Target, a 4'-phosphopantetheinyl transferase domain-containing protein from a Flavobacteriales bacterium: MPLLLKKEENNNTVLIWEISEPLKKLISLSSNTDCSHLKNDKRKKEFLACRILLNIYNKELKISYSKNGAPNLNNHQYISISHSDDLVCIIISDKKIGIDIEMISDKSLRLKEKFINSHHTKLNKEKSTLIWCIKEAVFKFHEIGNVDFIKHISVREFIIKENGEIDISFKKNTLKSYYFKVGNSYLAYVCK

Starting design, a 63-residue minibinder: MDDEYKLEKIRRYLSYIVGVDITDEIDDSDLVKSARRIEEKLKSLGVESSAVFARLDFILDDD

Predicted starting complex, target first:
Amino acid sequence: MPLLLKKEENNNTVLIWEISEPLKKLISLSSNTDCSHLKNDKRKKEFLACRILLNIYNKELKISYSKNGAPNLNNHQYISISHSDDLVCIIISDKKIGIDIEMISDKSLRLKEKFINSHHTKLNKEKSTLIWCIKEAVFKFHEIGNVDFIKHISVREFIIKENGEIDISFKKNTLKSYYFKVGNSYLAYVCK
Amino acid sequence: MDDEYKLEKIRRYLSYIVGVDITDEIDDSDLVKSARRIEEKLKSLGVESSAVFARLDFILDDD
């Protein structure tokens, strides 16, 4: 019910929590982490679940945020965080990393003109959701902002699968994206 | 409830990630009006990043 996945791949650790607990339970599981700065209960649950996952990985680690909103750890490792629907995920790595998880729906397909800049055959809600995840992961990998999804990030034509790898062009550099399906969501992460 | 969640995500995104103060643009009782005012402010400040507007549109869209 709580921890859905802990997976090590490509020298990264991915952890996923599926939220089903009431707020008071999540507060207790997080060792009474203070979430009083948040108003919305769903946001509080997402915040607390993230800290629970971090404690499962290493209880000594703490998250802080840089001026541009990027999360940092109090050691030399990198963290990236995402949540969608009832899922919260983190990725921890020795290298710069970005992660995104998104429930498969028609939302990304309706908005495709805002972020898809290249031809894609058989563009359906699954494929458009994954492309959105990849571009969000690149944004988080970069951290310093000033990213244009249309101009700066290109995703090559690909055949979507349950999991896979896709090479990404970002401002004339090549990045690797890795993805897999989690329930009715796609999770993607990006690194060099 | 859904609207409150969306507004809290937008407030966090713009306050921390983009660094834009939108306190005067938010009406907690009217998401659509708030979103319109926020978009007008961003455009007036010269924000042109497709990531910013795509992310805002993604938050606002009903699934």

The target site combines two basic patches (Lys42 and Arg43; Lys107, Arg110 and Lys114) with hydrophobic Leu111, Trp132, Phe139 and Phe149 and acidic Glu102 and Glu136. All structures here are computed models, and every binding outcome is a prediction drawn from them.

Substitutions are always in the binder, and target residues are marked as such. Each mutant is compared with the parent sequence, the best design so far.

## Mutant 1

Problem: Summarise the binding consequence of Asp28→Glu + Ala54→Asp + Phe58→Tyr.

Solution: Reduced binding is predicted. In the parent sequence, Ala54 and Phe58 rest against target Trp132, with Phe58 also meeting target Leu111, while Asp28 is peripheral. The mutant cannot be placed reliably. A carboxylate and a hydroxyl may suit this hydrophobic patch poorly.

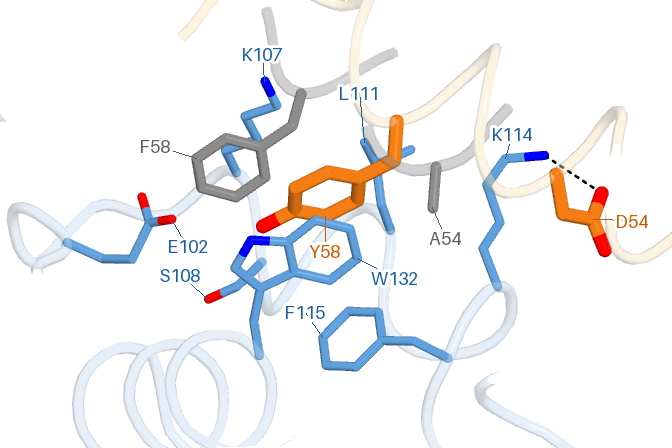
Phe58→Tyr and Ala54→Asp, old side chains gray and new ones orange, with target residues including Leu111 and Trp132 in blue. Here and below, any dashes link polar atoms that lie close in one sampled model; the text follows the consensus of the predictions, so the two can differ.

## Mutant 2

Problem: If Arg55→Lys + Asp63→Asn were made, would you call the result a stronger or weaker binder?

Solution: Stronger, by prediction, and both carry forward. Lys55 keeps arginine's salt bridge to target Glu136, adds one to target Glu102 and lies against target Trp132. Residue 63 only grazes the target either way, so the lysine is the likelier contributor, though it is not tested alone.

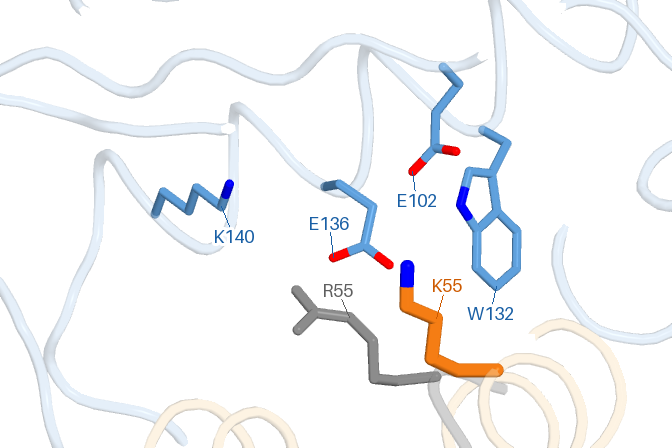
Arg55→Lys with target Glu102, Trp132 and Glu136.

## Mutant 3

Problem: How would you describe the impact of Lys9→Arg + Arg12→Glu + Glu48→Asp on binding?

Solution: Positive, the model suggests, and all three join the parent sequence. Arg12 sits near target Arg43, a like charge; Glu12 forms a salt bridge there and hydrogen-bonds to target His83, plausibly turning repulsion into attraction. Arg9 contacts both residues, where lysine only skims the histidine. Residue 48 makes no lasting contact, and Lys55 loses its bridge to target Glu136.

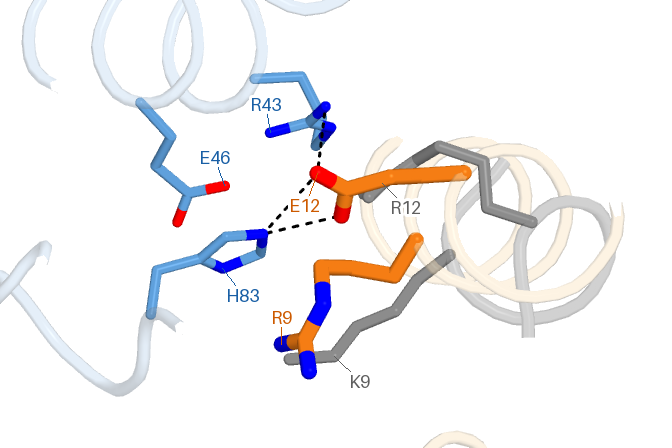
Arg12→Glu and Lys9→Arg with target Arg43, Glu46 and His83.

## Mutant 4

Problem: In the computational model, does Asp2→Gln + Glu12→Thr + Gly19→His tighten or loosen the complex?

Solution: It loosens the modelled complex greatly, leaving no dependable pose. Threonine cannot reproduce Glu12's salt bridge to target Arg43. Gly19 makes a backbone hydrogen bond with target Asn68, perhaps in a conformation that histidine adopts less easily. Asp2 has little contact to lose.

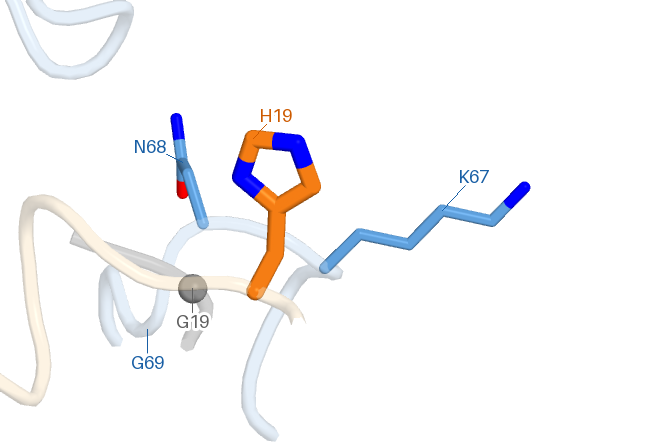
Gly19→His with target Lys67, Asn68 and Gly69.

## Mutant 5

Problem: Suppose Tyr5→Asp + Ser49→Leu + Asp57→Ala were introduced. What would happen to binding?

Solution: It is predicted to weaken sharply. In the parent sequence, Tyr5 lies along target Asn40, Lys42 and Arg43 and hydrogen-bonds to target Glu46. Ser49 bonds to the backbone of target Val147, and Asp57 pairs with target Lys114. Disturbing three separate attachments may be too much, but there is no credible mutant pose to inspect.

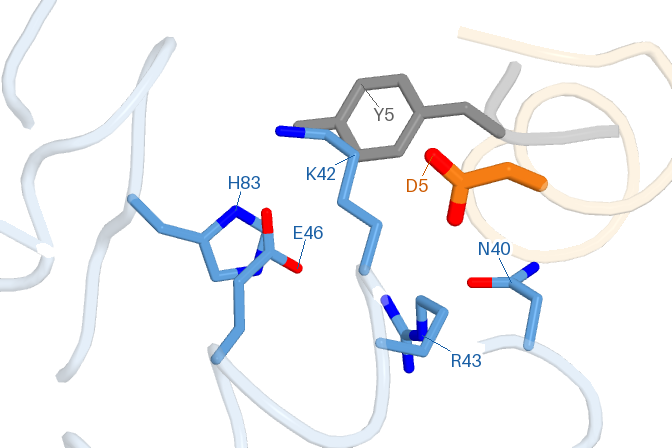
Tyr5→Asp with target Asn40, Lys42, Arg43 and Glu46.

## Mutant 6

Problem: Tighter or looser binding after Glu12→Arg + Tyr16→Met + Ala51→Thr?

Solution: Far looser in the prediction, with no settled placement. Arg12 would restore the positive charge beside target Arg43, and Met16 removes a ring that touches target Tyr65. Ala51 nestles among target Phe139, Val147 and Phe149, where branched threonine may not fit.

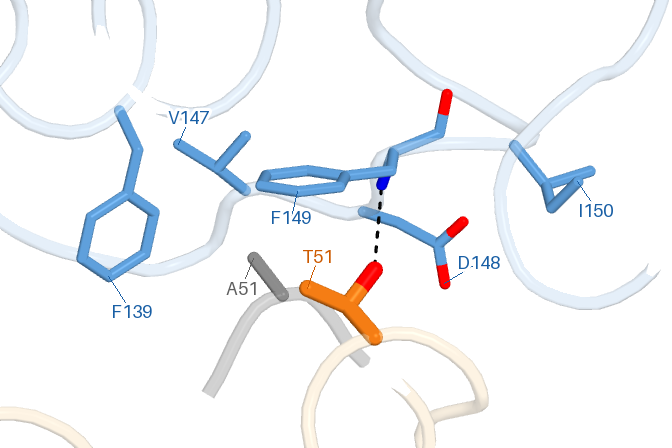
Ala51→Thr with target Phe139, Val147 and Phe149.

## Mutant 7

Problem: Summarise what Tyr5→Arg + Arg9→Trp + Tyr16→Phe means for binding.

Solution: Greatly reduced predicted binding. The new contacts are uncertain, but Arg5 would bring positive charge toward target Lys42 and Arg43, and bulky tryptophan could crowd Arg9's place against target Arg43 and His83. Phe16 keeps its ring and sheds the hydroxyl.

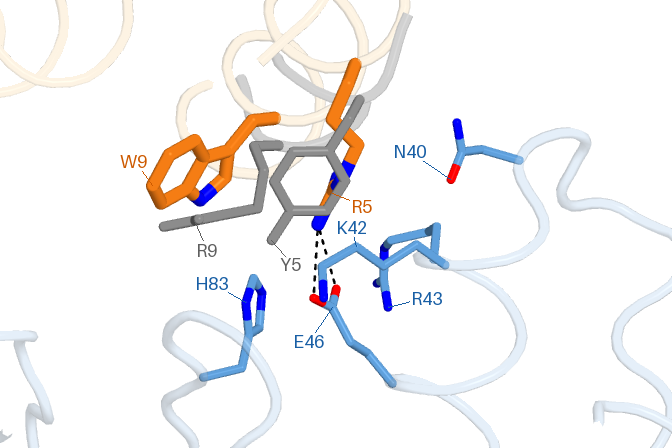
Tyr5→Arg and Arg9→Trp with target Lys42, Arg43 and His83.

## Mutant 8

Problem: Would Tyr5→Glu + Tyr13→Arg + Ser50→Gly make a stronger or weaker binder?

Solution: Stronger, as modelled, and all three are kept. Glu5 trades tyrosine's broad packing for a salt bridge to target Lys42, despite nearby target Glu46. Arg13 preserves contact with target Phe139 and adds a bridge to target Glu136. Gly50 exchanges serine's hydrogen bonds to target Asp148 and Phe149 for a backbone bond to target Val147. Glu8 also pairs with target Arg43, so better charge matching may outweigh the lost contacts.

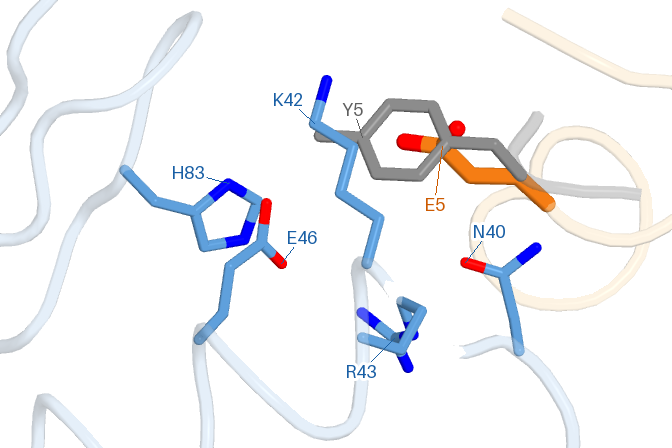
Tyr5→Glu with target Lys42, Arg43 and Glu46.

## Mutant 9

Problem: How would you describe the effect of Glu8→Asp + Ser49→Ala + Val52→Ile?

Solution: Strongly negative for predicted binding. The shorter Asp8 touches target Arg43 without the salt bridge, while residue 49 stays marginal. Ile52 presses on target Phe139, which valine only brushes. That bulk might shift the binder, since Glu4 loses its hydrogen bond to target Asn40 and Tyr16 its packing against target Asn68.

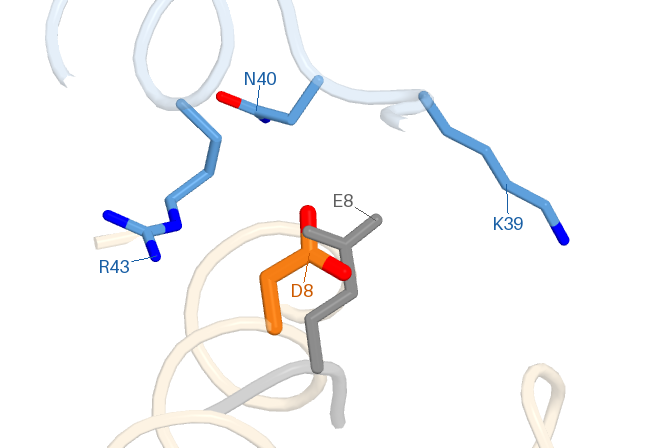
Glu8→Asp with target Lys39, Asn40 and Arg43.

## Mutant 10

Problem: Does Glu8→Asp + Ser15→Ala + Val32→Asp tighten or loosen the modelled complex?

Solution: The model loosens. Asp8 retains the bridge to target Arg43, but Ala15 gives up serine's hydrogen bond to target Asn68. Bonds from Glu4 to target Asn40 and from Asp48 to target His152 also disappear. Residue 32 lies off the interface, where aspartate might destabilise the binder's third helix.

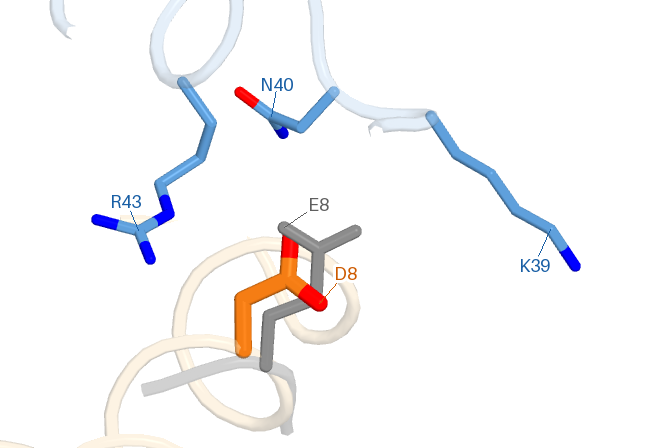
Glu8→Asp beside target Lys39, Asn40 and Arg43.

## Mutant 11

Problem: Suppose the binder carried Glu8→Asp + Val18→Gly. What would happen?

Solution: Binding is expected to weaken. Asp8 again keeps the bridge to target Arg43, and Glu4 again loses its bond to target Asn40. Residue 18 hardly meets the target in either form, but flexible glycine could fray the first helix, consistent with Tyr16 no longer resting on target Asn68.

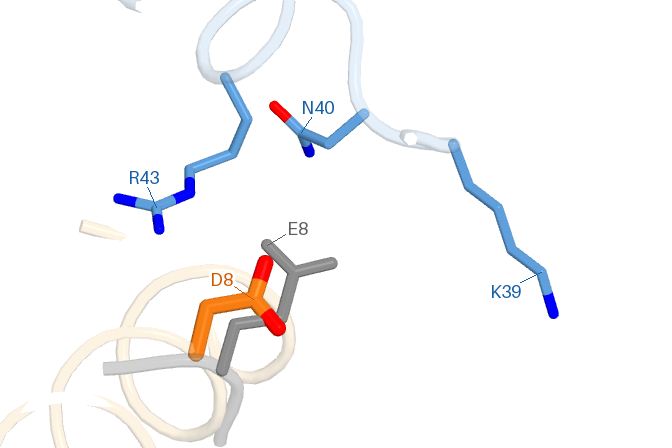
Target Lys39, Asn40 and Arg43 around Glu8→Asp.

## Mutant 12

Problem: Tighter or looser after Glu8→Arg + Val47→Leu + Asp48→Tyr?

Solution: Much looser, by prediction, and without a trustworthy pose. Both acids form salt bridges in the parent sequence, Glu8 with target Arg43 and Asp48 with target Lys151. Neither replacement can do so, and Arg8 probably adds repulsion. Val47 only skims target Asn146.

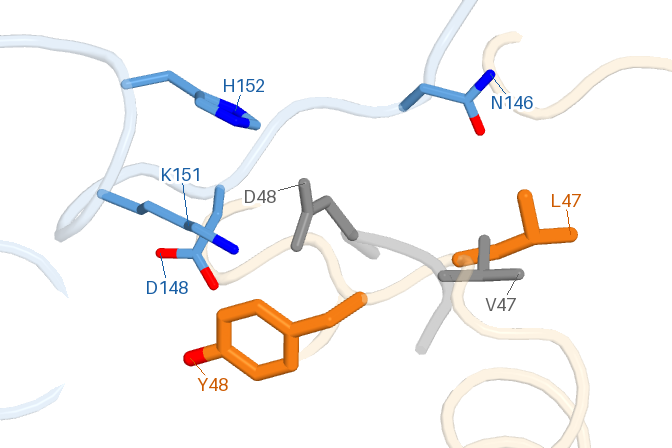
Asp48→Tyr and Val47→Leu overlaid on the parent pose, with target Asn146, Lys151 and His152.

## Mutant 13

Problem: Summarise the binding consequence of Glu5→Val + Tyr16→His + Phe58→Arg.

Solution: A large predicted reduction. Valine cannot pair with target Lys42, and histidine offers less surface than Tyr16 to target Asn68, Phe139 and Glu143. Arg58 would put a charge against target Leu111 and Trp132, near target Lys107. With the mutant's placement unresolved, any of these could be responsible.

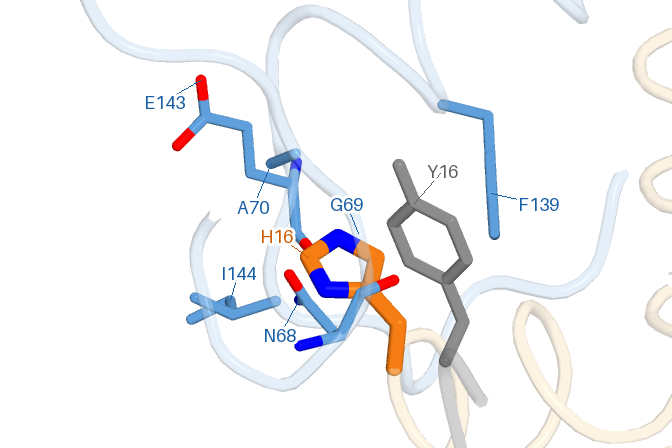
Tyr16→His overlaid on the parent pose, with target Asn68, Phe139 and Glu143.

## Mutant 14

Problem: If Glu8→Asp + Ser15→Ala + Ser49→Ala were made, would the binder be stronger or weaker?

Solution: Stronger in the model, and this becomes the parent sequence. The contacts do not explain why: Asp8 touches target Arg43 without the bridge, Ala15 loses the bond to target Asn68, and Ala49 remains marginal, although Glu5 gains packing against target Lys42. Alanine at 15 may stabilise the helix.

Each substitution has already appeared in a poorer mutant, which casts suspicion on their partners Val52→Ile and Val32→Asp without isolating either.

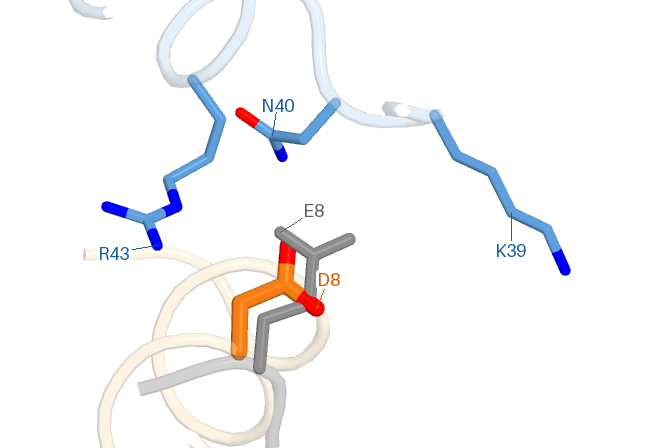
Glu8→Asp shown with target Lys39, Asn40 and Arg43.

## Mutant 15

Problem: How would you describe the impact of Arg13→Tyr + Val20→Tyr + Asn63→Gln?

Solution: Very negative, according to the prediction. Tyr13 loses arginine's hold on target Glu136 and Phe139. Tyr20 loses valine's packing and backbone bond with target Lys67, and Gln63 loses the backbone bond to target Arg110. New contacts from Lys55 and Phe58 apparently cannot compensate.

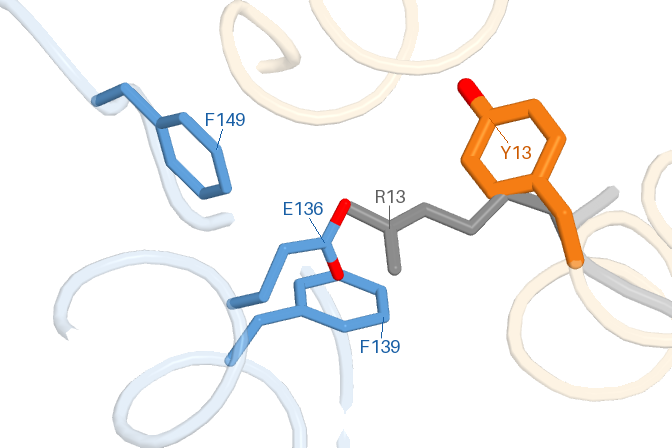
Arg13→Tyr with target Glu136, Phe139 and Phe149.

## Mutant 16

Problem: In the model, does Ile17→Met + Asn63→Asp tighten or loosen the complex?

Solution: It loosens the computed complex considerably. Met17 loses isoleucine's contact with target Gly145, while residue 63 keeps its backbone bond to target Arg110. Flexible methionine may fit less snugly, but hydrogen bonds are gained elsewhere, and the contacts hardly account for so large a drop.

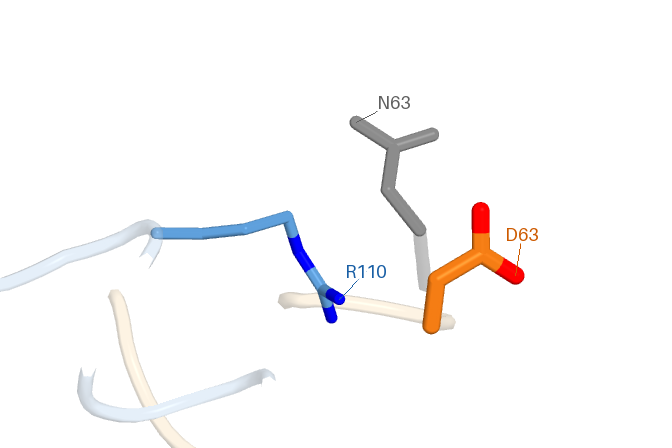
Asn63→Asp with target Arg110.

## Mutant 17

Problem: Suppose Arg9→Tyr + Arg13→Asn + Ala15→Asp were introduced. How would binding respond?

Solution: It is expected to weaken severely, and no convincing pose emerges. Arg9 bridges to target Glu46 and Arg13 to target Glu136, pairings that neutral replacements cannot supply. Ala15 scarcely reaches target Asn68, but aspartate there may unsettle the helix.

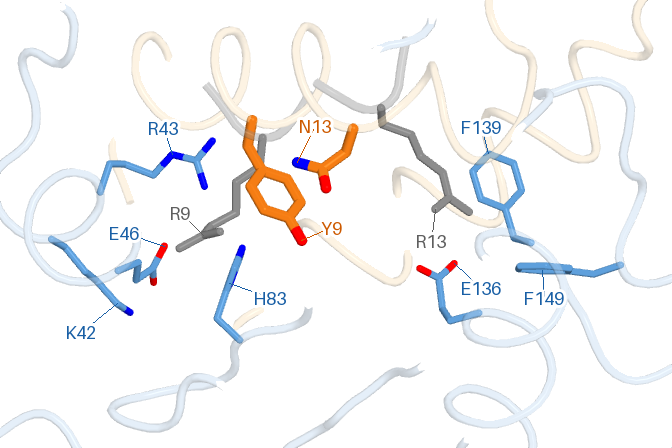
Arg9→Tyr and Arg13→Asn overlaid on the parent pose, with target Glu46, His83, Glu136 and Phe139.

## What this target wants

The best design is mutant 14, predicted to bind far better than the start, with a confidently modelled interface: MDDEEKLDRIRERLAYIVGVDITDEIDDSDLVKSARRIEEKLKSLGVDAGAVFAKLDFILDDN

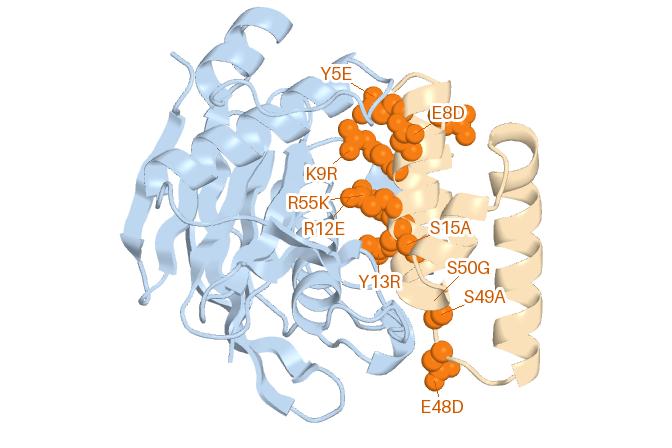
The final complex, target pale blue and binder pale orange, with side chains that differ from the start as orange spheres.

Along the binder's first helix, the predictions favor matched charges: Glu5 facing target Lys42, Asp8 and Glu12 facing target Arg43, and Arg9 and Arg13 reaching target Glu46 and Glu136. Further along, aromatic Tyr16 covers target Phe139, while branched Ile17 and Val20 meet target Gly145 and Lys67.

On the fourth helix, they favor small Gly50, Ala51 and Ala54 against target Val147, Phe149 and Trp132, Val52 beside target Phe139, and Lys55 and Phe58 on target Trp132. Around this core, Asp48, Asp57 and Asp61 pair with target Lys151, Lys114 and Arg110.

The predictions discourage arginine at 5, 8 or 12, extra bulk at 20, 51 or 52, and charge at 54 or 58. Because every mutant combines substitutions, these preferences for individual positions remain inferences.